Q: The target is a DUF6894 domain-containing protein from Methylobacteriaceae, possibly just one domain of it: MDNGDRGVMTMPQERCHFHCTDGFDVVFDLQGRTVTEEEVRPACASVAADLMQGCAAPVDWSAWIVDVHDAYGQHVMTFGFDEIANEVDIRPALAA

The starting binder is an antibody Fv, numbered sequentially along each chain: VH: QVQLVQSGAEVKKPGSSVKVSCKASGGTFGIIIIHWVRQAPGQGLEYLGYIILIFGTTNYNEKFKGRVTITADKSTSTAYMELSSLRSEDTAVYYCARGKVERPYSGLAYWGQGTMVTVSS VL: DVVMTQSPLSLPVTLGQPASISCRSSQSLGGSFLGDSLTWFQQRPGQSPRRLIYKVSNRDSGVPDRFSGSGSGTDFTLKISRVEAEDVGVYYCMQGLQNPATFGQGTKLEIK

Co-folded model of the target and the binder:
Amino acid sequence: MDNGDRGVMTMPQERCHFHCTDGFDVVFDLQGRTVTEEEVRPACASVAADLMQGCAAPVDWSAWIVDVHDAYGQHVMTFGFDEIANEVDIRPALAA
Amino acid sequence: QVQLVQSGAEVKKPGSSVKVSCKASGGTFGIIIIHWVRQAPGQGLEYLGYIILIFGTTNYNEKFKGRVTITADKSTSTAYMELSSLRSEDTAVYYCARGKVERPYSGLAYWGQGTMVTVSS
Amino acid sequence: DVVMTQSPLSLPVTLGQPASISCRSSQSLGGSFLGDSLTWFQQRPGQSPRRLIYKVSNRDSGVPDRFSGSGSGTDFTLKISRVEAEDVGVYYCMQGLQNPATFGQGTKLEIK
Repeated sequence: MDNGDRGVMTMPQERCHFHCTDGFDVVFDLQGRTVTEEEVRPACASVAADLMQGCAAPVDWSAWIVDVHDAYGQHVMTFGFDEIANEVDIRPALAA
Repeated sequence: QVQLVQSGAEVKKPGSSVKVSCKASGGTFGIIIIHWVRQAPGQGLEYLGYIILIFGTTNYNEKFKGRVTITADKSTSTAYMELSSLRSEDTAVYYCARGKVERPYSGLAYWGQGTMVTVSS
Repeated sequence: DVVMTQSPLSLPVTLGQPASISCRSSQSLGGSFLGDSLTWFQQRPGQSPRRLIYKVSNRDSGVPDRFSGSGSGTDFTLKISRVEAEDVGVYYCMQGLQNPATFGQGTKLEIK
């Protein structure tokens, strides 16, 4: 499926929506962004980092996640804000 | 209209498990988060955890670590809360509650009718 | 866990008079663009809880305008401008910012 020969110049891309939530508040990503499968985790980290940077006050982000679905509503990934440390050099690769 | 309908009352023995259902209907497209809250007789409210209905993502109150499991069947828009190793102090009314899709989103806007779970010998 | 402390725990009120319920959190609930995550619920005798106010001061649809919420940080207040017989019940505040969500002990409002 992810054979580079089939997607020679680009890997298959699809529109995904990166919503952030702690169960009580939701920051919706209604427009979404087009990503390859490999770009999903870096995009989660970027979305999480952007939200945290946009907040001037100390907030406990420990319960926050990015929940990702595709254009058809199928679940793609759940990413904890605490996972950002595992994603190096994610910006601005998927932001656009 | 948004409606949450829960399963009926249960009487259980100590050490057993109970599984309460919460069927959600109505409302708008978007993330639906189902919360579980309990209330022992004559007592206040205690939060158990949540599930994001269509994604299956869960979060639990650590107080109930290992005893509570929240699941969903998105084809029927139904959430389930299972509590194992029941004790007499688990006797309570168990509520499900749902967030409201608005900007910003807000939780626990709509509540089910409650399910009485009685744990006795 | 964030401790939510309500005052008073018992509130007898003369019909038609104002009522005020205080809620204090052990940690600040504010300082983000997401707003303070403080919610008020009403539970009438024998009923499920009903959300009255979310994000400190936003009244739910169908909630009479005699109910209002205010506060920030650690100190929050629910006010009823003129108590009616239907307002009898227990009122709870809740924080949803810190995991797990926690409720105040409840304030029982009664007509005296």

How does it sit on the target?

A: Its placement is uncertain, so none of its contacts can be trusted. All structures and binding outcomes here are computed predictions, with no measurements behind them.

Q: Each trial builds on the best design so far, the parent sequence. How does heavy tyrosine 50 to glutamate, with heavy glutamate 102 to valine, rate for affinity: positive, negative or null?

A: Negative, by prediction. CDR-H2 trades an aromatic ring for a negative charge, while CDR-H3 loses one. Neither design settles reliably on the target, so contacts cannot explain the drop.

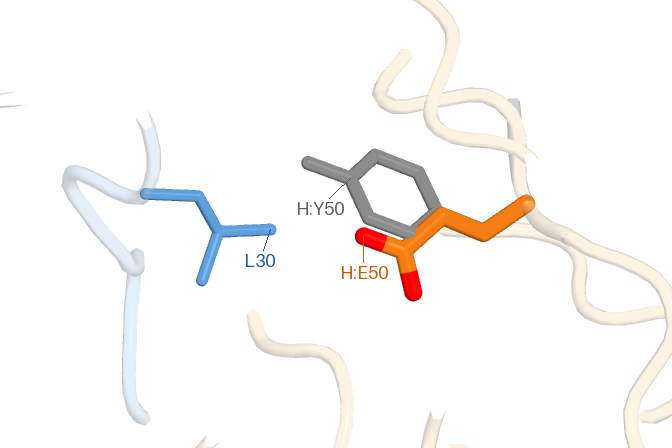
Heavy tyrosine 50 to glutamate near target Leu30, with the parent overlaid on the variant's pose, the old side chain gray, the new orange and the target blue. In every panel, a dashed line is a polar contact in that particular model; the text goes by what most predictions agree on, which may be fewer bonds.

Q: Where does heavy serine 106 to phenylalanine, with light serine 32 to tryptophan, belong: stronger binder, weaker binder or no change?

A: Weaker binder, as modelled. Small polar residues in CDR-H3 and CDR-L1 become bulky aromatics, but placement stays uncertain and the cause is unclear.

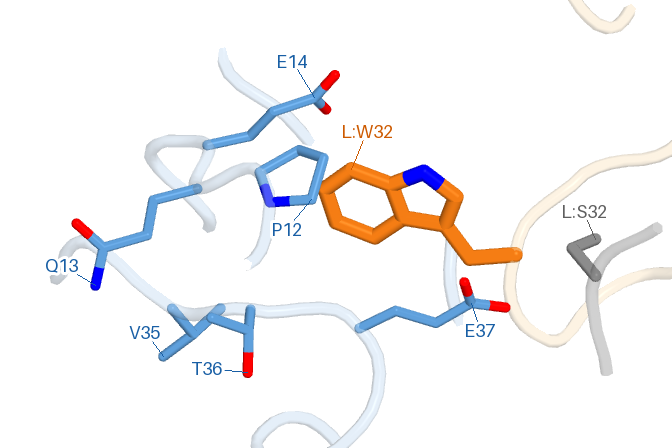
Light serine 32 to tryptophan near target Pro12, Gln13 and Glu14, with the parent overlaid on the variant's pose.

Q: Does heavy glycine 107 to alanine strengthen the hold on the target?

A: Yes, it strengthens predicted binding, and Ala107 enters the parent sequence. The complex now has a credible arrangement, with this CDR-H3 residue against target Phe24. The added methyl group probably gives that ring a nonpolar surface to rest on, and may also stiffen the loop.

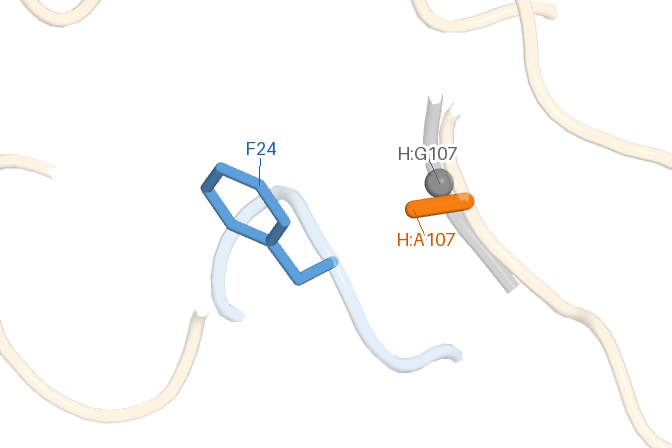
Heavy glycine 107 to alanine beside target Phe24.

Q: Is the interaction likely to be reinforced by light glycine 96 to arginine with light alanine 101 to serine?

A: No, it is predicted to be badly undermined. In the parent's CDR-L3, Gly96 grazes target Asp22 and Phe24, and Ala101 lies against that same ring. The variant has no dependable placement. Arginine may crowd the site, or serine may make it too polar.

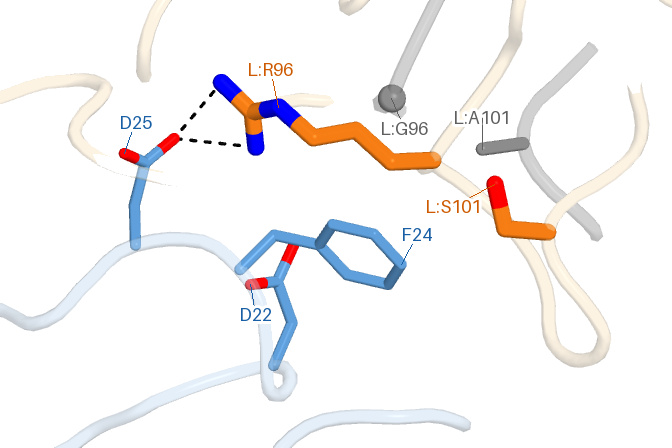
Light glycine 96 to arginine and alanine 101 to serine, with target Asp22, Phe24 and Asp25.

Q: Does a variant with heavy isoleucine 31 to threonine and light glycine 30 to valine lose affinity?

A: Yes, predicted affinity falls. Heavy Ile31 in CDR-H1 rests against target His19 and Phe28, whereas threonine only brushes Phe28. In CDR-L1, Gly30 skims target Pro58, while valine settles against target Ala57. That new contact may not repay the lost hydrophobic packing, though the trial does not separate the swaps.

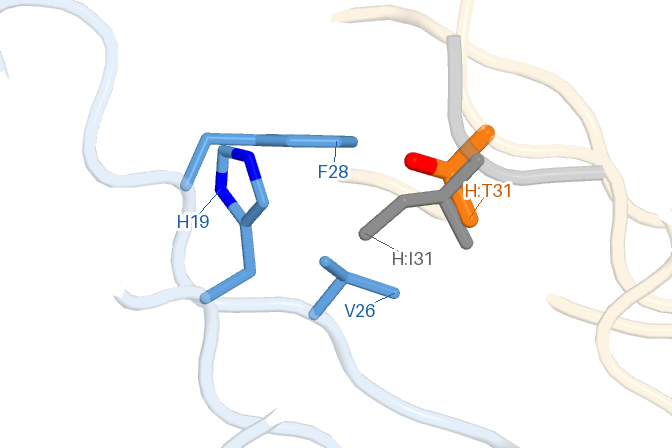
Heavy isoleucine 31 to threonine, with target His19, Val26 and Phe28.

Q: Would heavy histidine 35 to phenylalanine be a gain or a loss for binding?

A: A large predicted loss. His35 in CDR-H1 hydrogen-bonds to the backbone of target Gly23 and leans on target Phe24. With phenylalanine, the binder's position becomes uncertain. The larger ring cannot make that bond, so both size and polarity may matter.

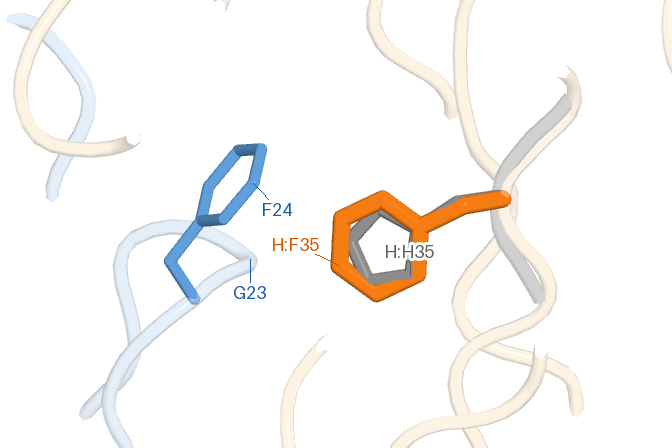
Heavy histidine 35 to phenylalanine, overlaid on the parent's pose beside target Gly23 and Phe24.

Q: Is heavy leucine 108 to tyrosine, with light glutamine 98 to histidine, positive, negative or null for affinity?

A: Strongly negative, by prediction. Heavy Leu108 in CDR-H3 presses against target Phe24, while light Gln98 in CDR-L3 just reaches target Asp60. The variant cannot be placed reliably. Tyrosine could be too bulky beside Phe24, but the histidine may contribute.

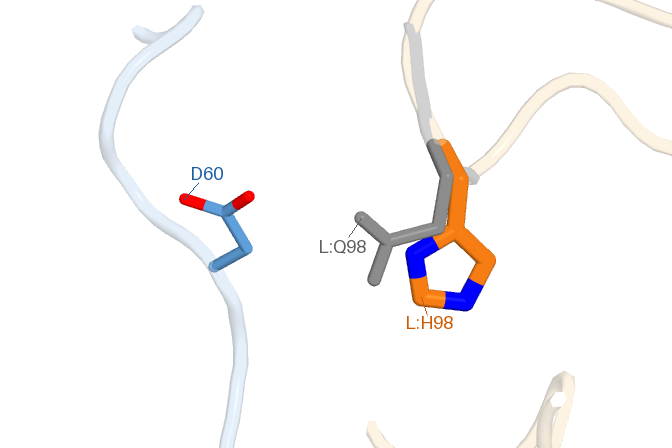
Light glutamine 98 to histidine, overlaid on the parent's pose beside target Asp60.

Q: Does heavy tyrosine 50 to serine, with heavy glutamate 102 to methionine, sort as stronger, weaker or unchanged?

A: Much weaker, as computed. Heavy Tyr50 covers target Asp22 and Gly23, and heavy Glu102 grazes target Phe28. The variant lacks a trustworthy fit. Serine is probably too small to replace the ring against this target loop, although neither swap is tested alone.

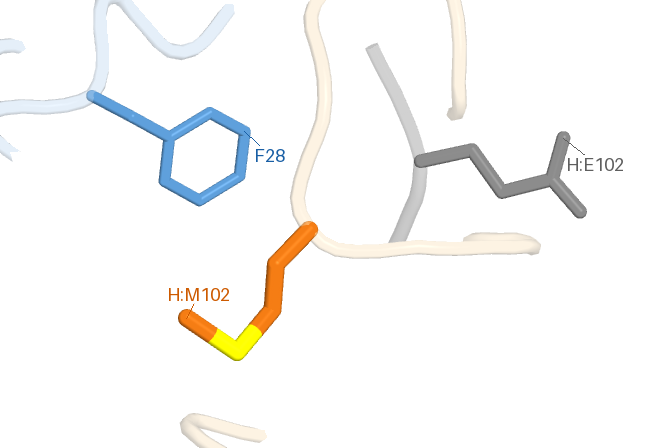
Heavy glutamate 102 to methionine, overlaid on the parent's pose beside target Phe28.

Q: Does heavy phenylalanine 55 to methionine, with light glycine 96 to glutamate, tighten the binder's hold?

A: No, predicted binding gets far weaker. Heavy Phe55 in CDR-H2 lies across target Asp67, His69 and His75, and the variant's placement is unresolved. Methionine is more flexible, while glutamate brings bulk and negative charge near target Asp22. Both replacements of light Gly96 accompany large drops, hinting at limited room, but each comes with another swap.

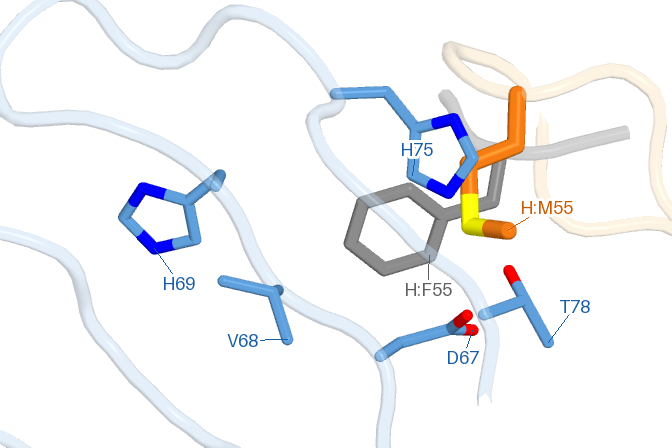
Heavy phenylalanine 55 to methionine, overlaid on the parent's pose near target Asp67, His69 and His75.

Q: Is heavy histidine 35 to arginine likely to reinforce the interaction?

A: No, it is expected to undermine it severely. Histidine's contacts with target Gly23 and Phe24 give way to an uncertain arrangement. Arginine can donate hydrogen bonds but is long and charged. Taken with the phenylalanine result, this suggests the position needs a compact polar ring.

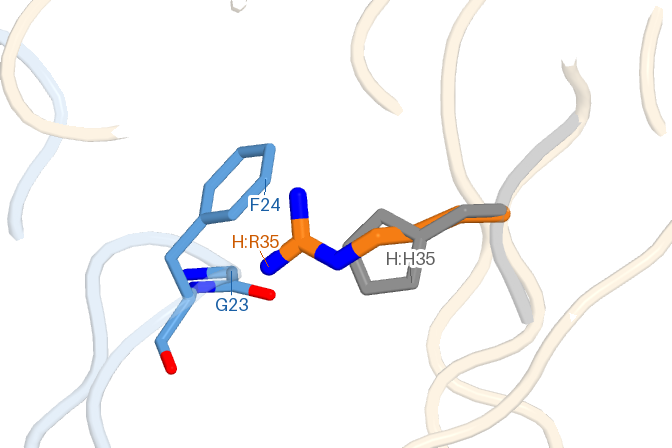
Heavy histidine 35 to arginine, overlaid on the parent's pose beside target Gly23 and Phe24.

Q: Is affinity lost with heavy isoleucine 54 to proline and heavy tyrosine 105 to phenylalanine?

A: Yes, modelled affinity drops. Either residue at CDR-H2 position 54 only skims target Gly73, and either ring at CDR-H3 position 105 lies along target Phe24, Asp25, Val26 and Phe28. The contacts do not explain the result.

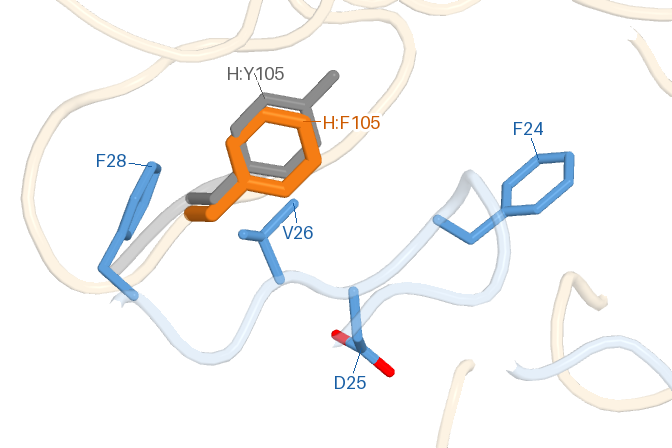
Heavy tyrosine 105 to phenylalanine, with target Phe24, Asp25, Val26 and Phe28.

Q: Would heavy isoleucine 54 to leucine be a gain or a loss?

A: Neither: predicted binding is about the same, and the parent sequence keeps isoleucine. Its faint touch on target Gly73 disappears with leucine, suggesting that this contact contributes little.

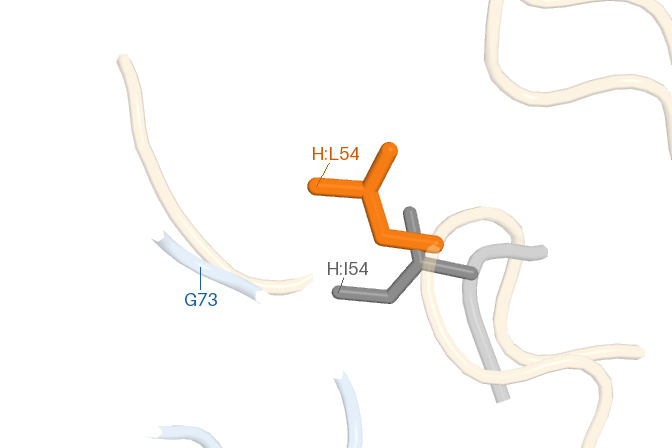
Heavy isoleucine 54 to leucine near target Gly73.

Q: How does heavy leucine 108 to isoleucine rate: positive, negative or null?

A: Negative for computed affinity. Leucine meets target Phe24, whereas isoleucine leaves the binding geometry in doubt. The two are equal in size and both hydrophobic, so branching closer to the backbone probably spoils the fit.

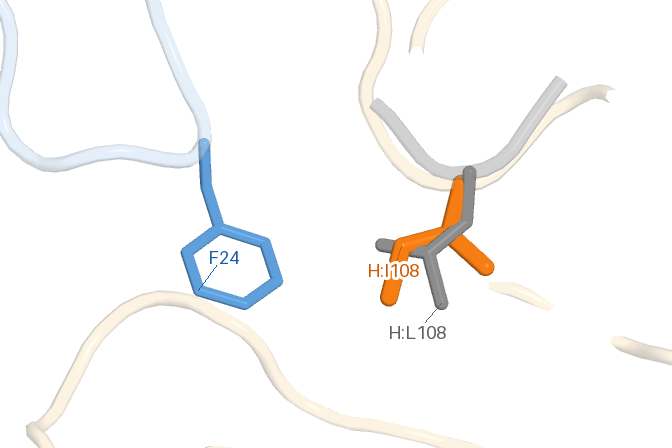
Heavy leucine 108 to isoleucine beside target Phe24.

Q: Which bin takes heavy phenylalanine 29 to histidine with heavy phenylalanine 55 to isoleucine: stronger, weaker or no change?

A: A much stronger predicted binder, and both swaps join the parent sequence. Position 29 in CDR-H1 makes no lasting target contact before or after. Heavy Ile55 keeps phenylalanine's partners, target Asp67, His69 and His75. Elsewhere, heavy Ile52 and Thr57 now meet target Asp67, and light Gly31 forms a backbone-to-backbone hydrogen bond with target Asp60. A smaller residue at 55 may let CDR-H2 sit closer, but an indirect effect of His29 is also possible.

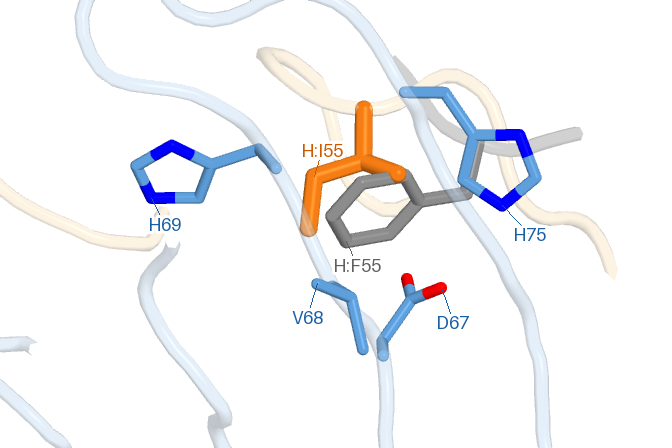
Heavy phenylalanine 55 to isoleucine, with target Asp67, Val68, His69 and His75.

Q: Do heavy isoleucine 54 to proline and heavy isoleucine 55 to leucine strengthen the hold?

A: Yes, modelled binding strengthens, and both are carried forward. Proline rests on target Gly73, as isoleucine does in this parent. Leucine keeps target Asp67, His69 and His75 and adds Val68, although heavy Ile52 loses its contact with Asp67. Leucine's shape may suit this target strand better. Proline also appears in an earlier, poorer variant, so its own contribution is unclear.

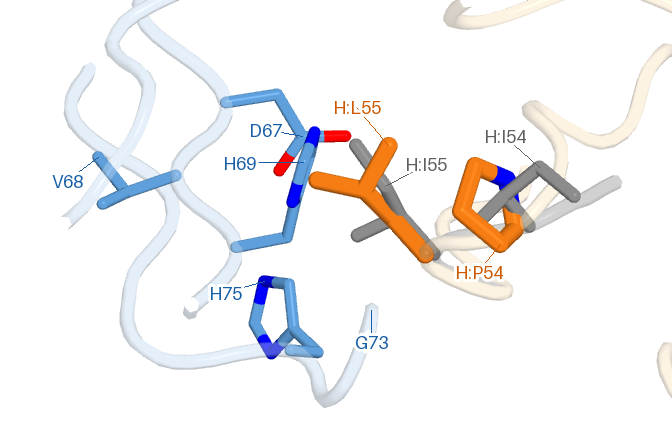
Heavy isoleucine 54 to proline and isoleucine 55 to leucine, with target Asp67, Val68, His69, Gly73 and His75.

Q: Is the interaction likely to be reinforced by heavy leucine 55 to isoleucine with heavy tyrosine 105 to methionine?

A: No, it is predicted to be greatly undermined. Heavy Leu55 covers the patch around target His69, and heavy Tyr105 lies along the target loop from Phe24 to Phe28. The variant has no reliable placement. Since an earlier parent accommodates Ile55, losing the broad aromatic ring is the likelier cause, though it is not isolated.

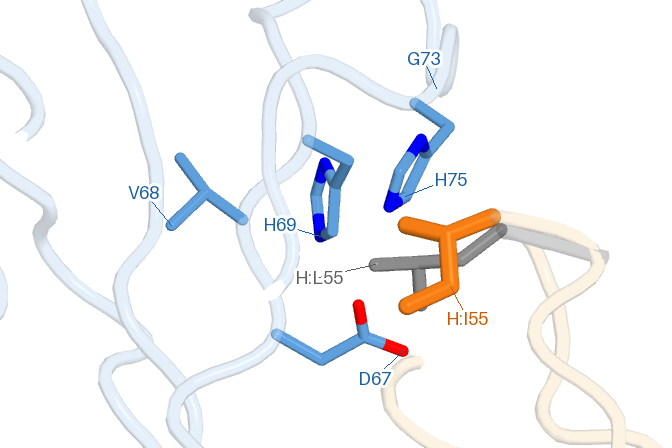
Heavy leucine 55 to isoleucine, overlaid on the parent's pose near target Asp67, Val68, His69 and His75.

Q: Which design comes out best overall?

A: The one carrying heavy His29, Pro54, Leu55 and Ala107, predicted to bind far better than the start: VH: QVQLVQSGAEVKKPGSSVKVSCKASGGTHGIIIIHWVRQAPGQGLEYLGYIILPLGTTNYNEKFKGRVTITADKSTSTAYMELSSLRSEDTAVYYCARGKVERPYSALAYWGQGTMVTVSS VL: DVVMTQSPLSLPVTLGQPASISCRSSQSLGGSFLGDSLTWFQQRPGQSPRRLIYKVSNRDSGVPDRFSGSGSGTDFTLKISRVEAEDVGVYYCMQGLQNPATFGQGTKLEIK

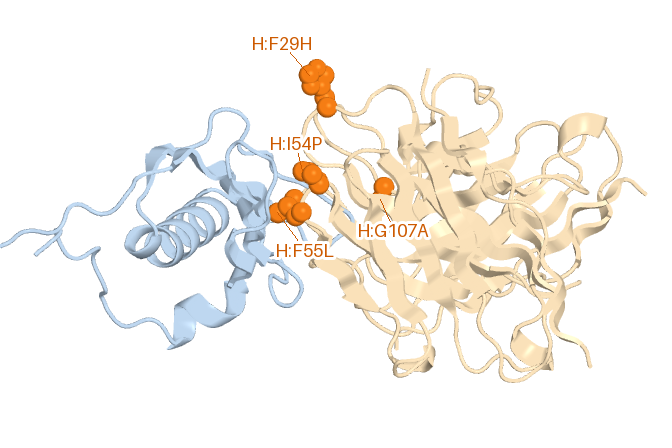
The whole final complex, with the target pale blue, the binder pale orange and side chains that differ from the start as orange spheres.

Q: What does this target want from a binder?

A: The predictions favor a snug, mostly nonpolar pocket for target Phe24, formed by heavy His35, Tyr47, Ala107 and Leu108 with light Met94 and Ala101. Single swaps give the firmest preferences, all on the heavy chain: histidine at 35, alanine over glycine at 107, and leucine over isoleucine at 108. Along the same target loop, paired swaps suggest keeping heavy Ile31 hydrophobic and retaining tyrosines at heavy 50 and 105.

They also favor a medium-sized aliphatic residue at heavy 55, against target Asp67 to His69. In the best model, light Phe33 fills a largely hydrophobic patch including target Leu51, Trp61 and Trp64, and light Lys55 forms a salt bridge with target Asp25. Hydrogen bonds link heavy Thr57 to target Asp67, heavy Lys74 to target Gln74, and light Gly31 and Gln98 to target Asp60.

The predictions argue against adding bulk or charge around target Phe24, including at light Gly96, and against stripping away the rings that cover its loop.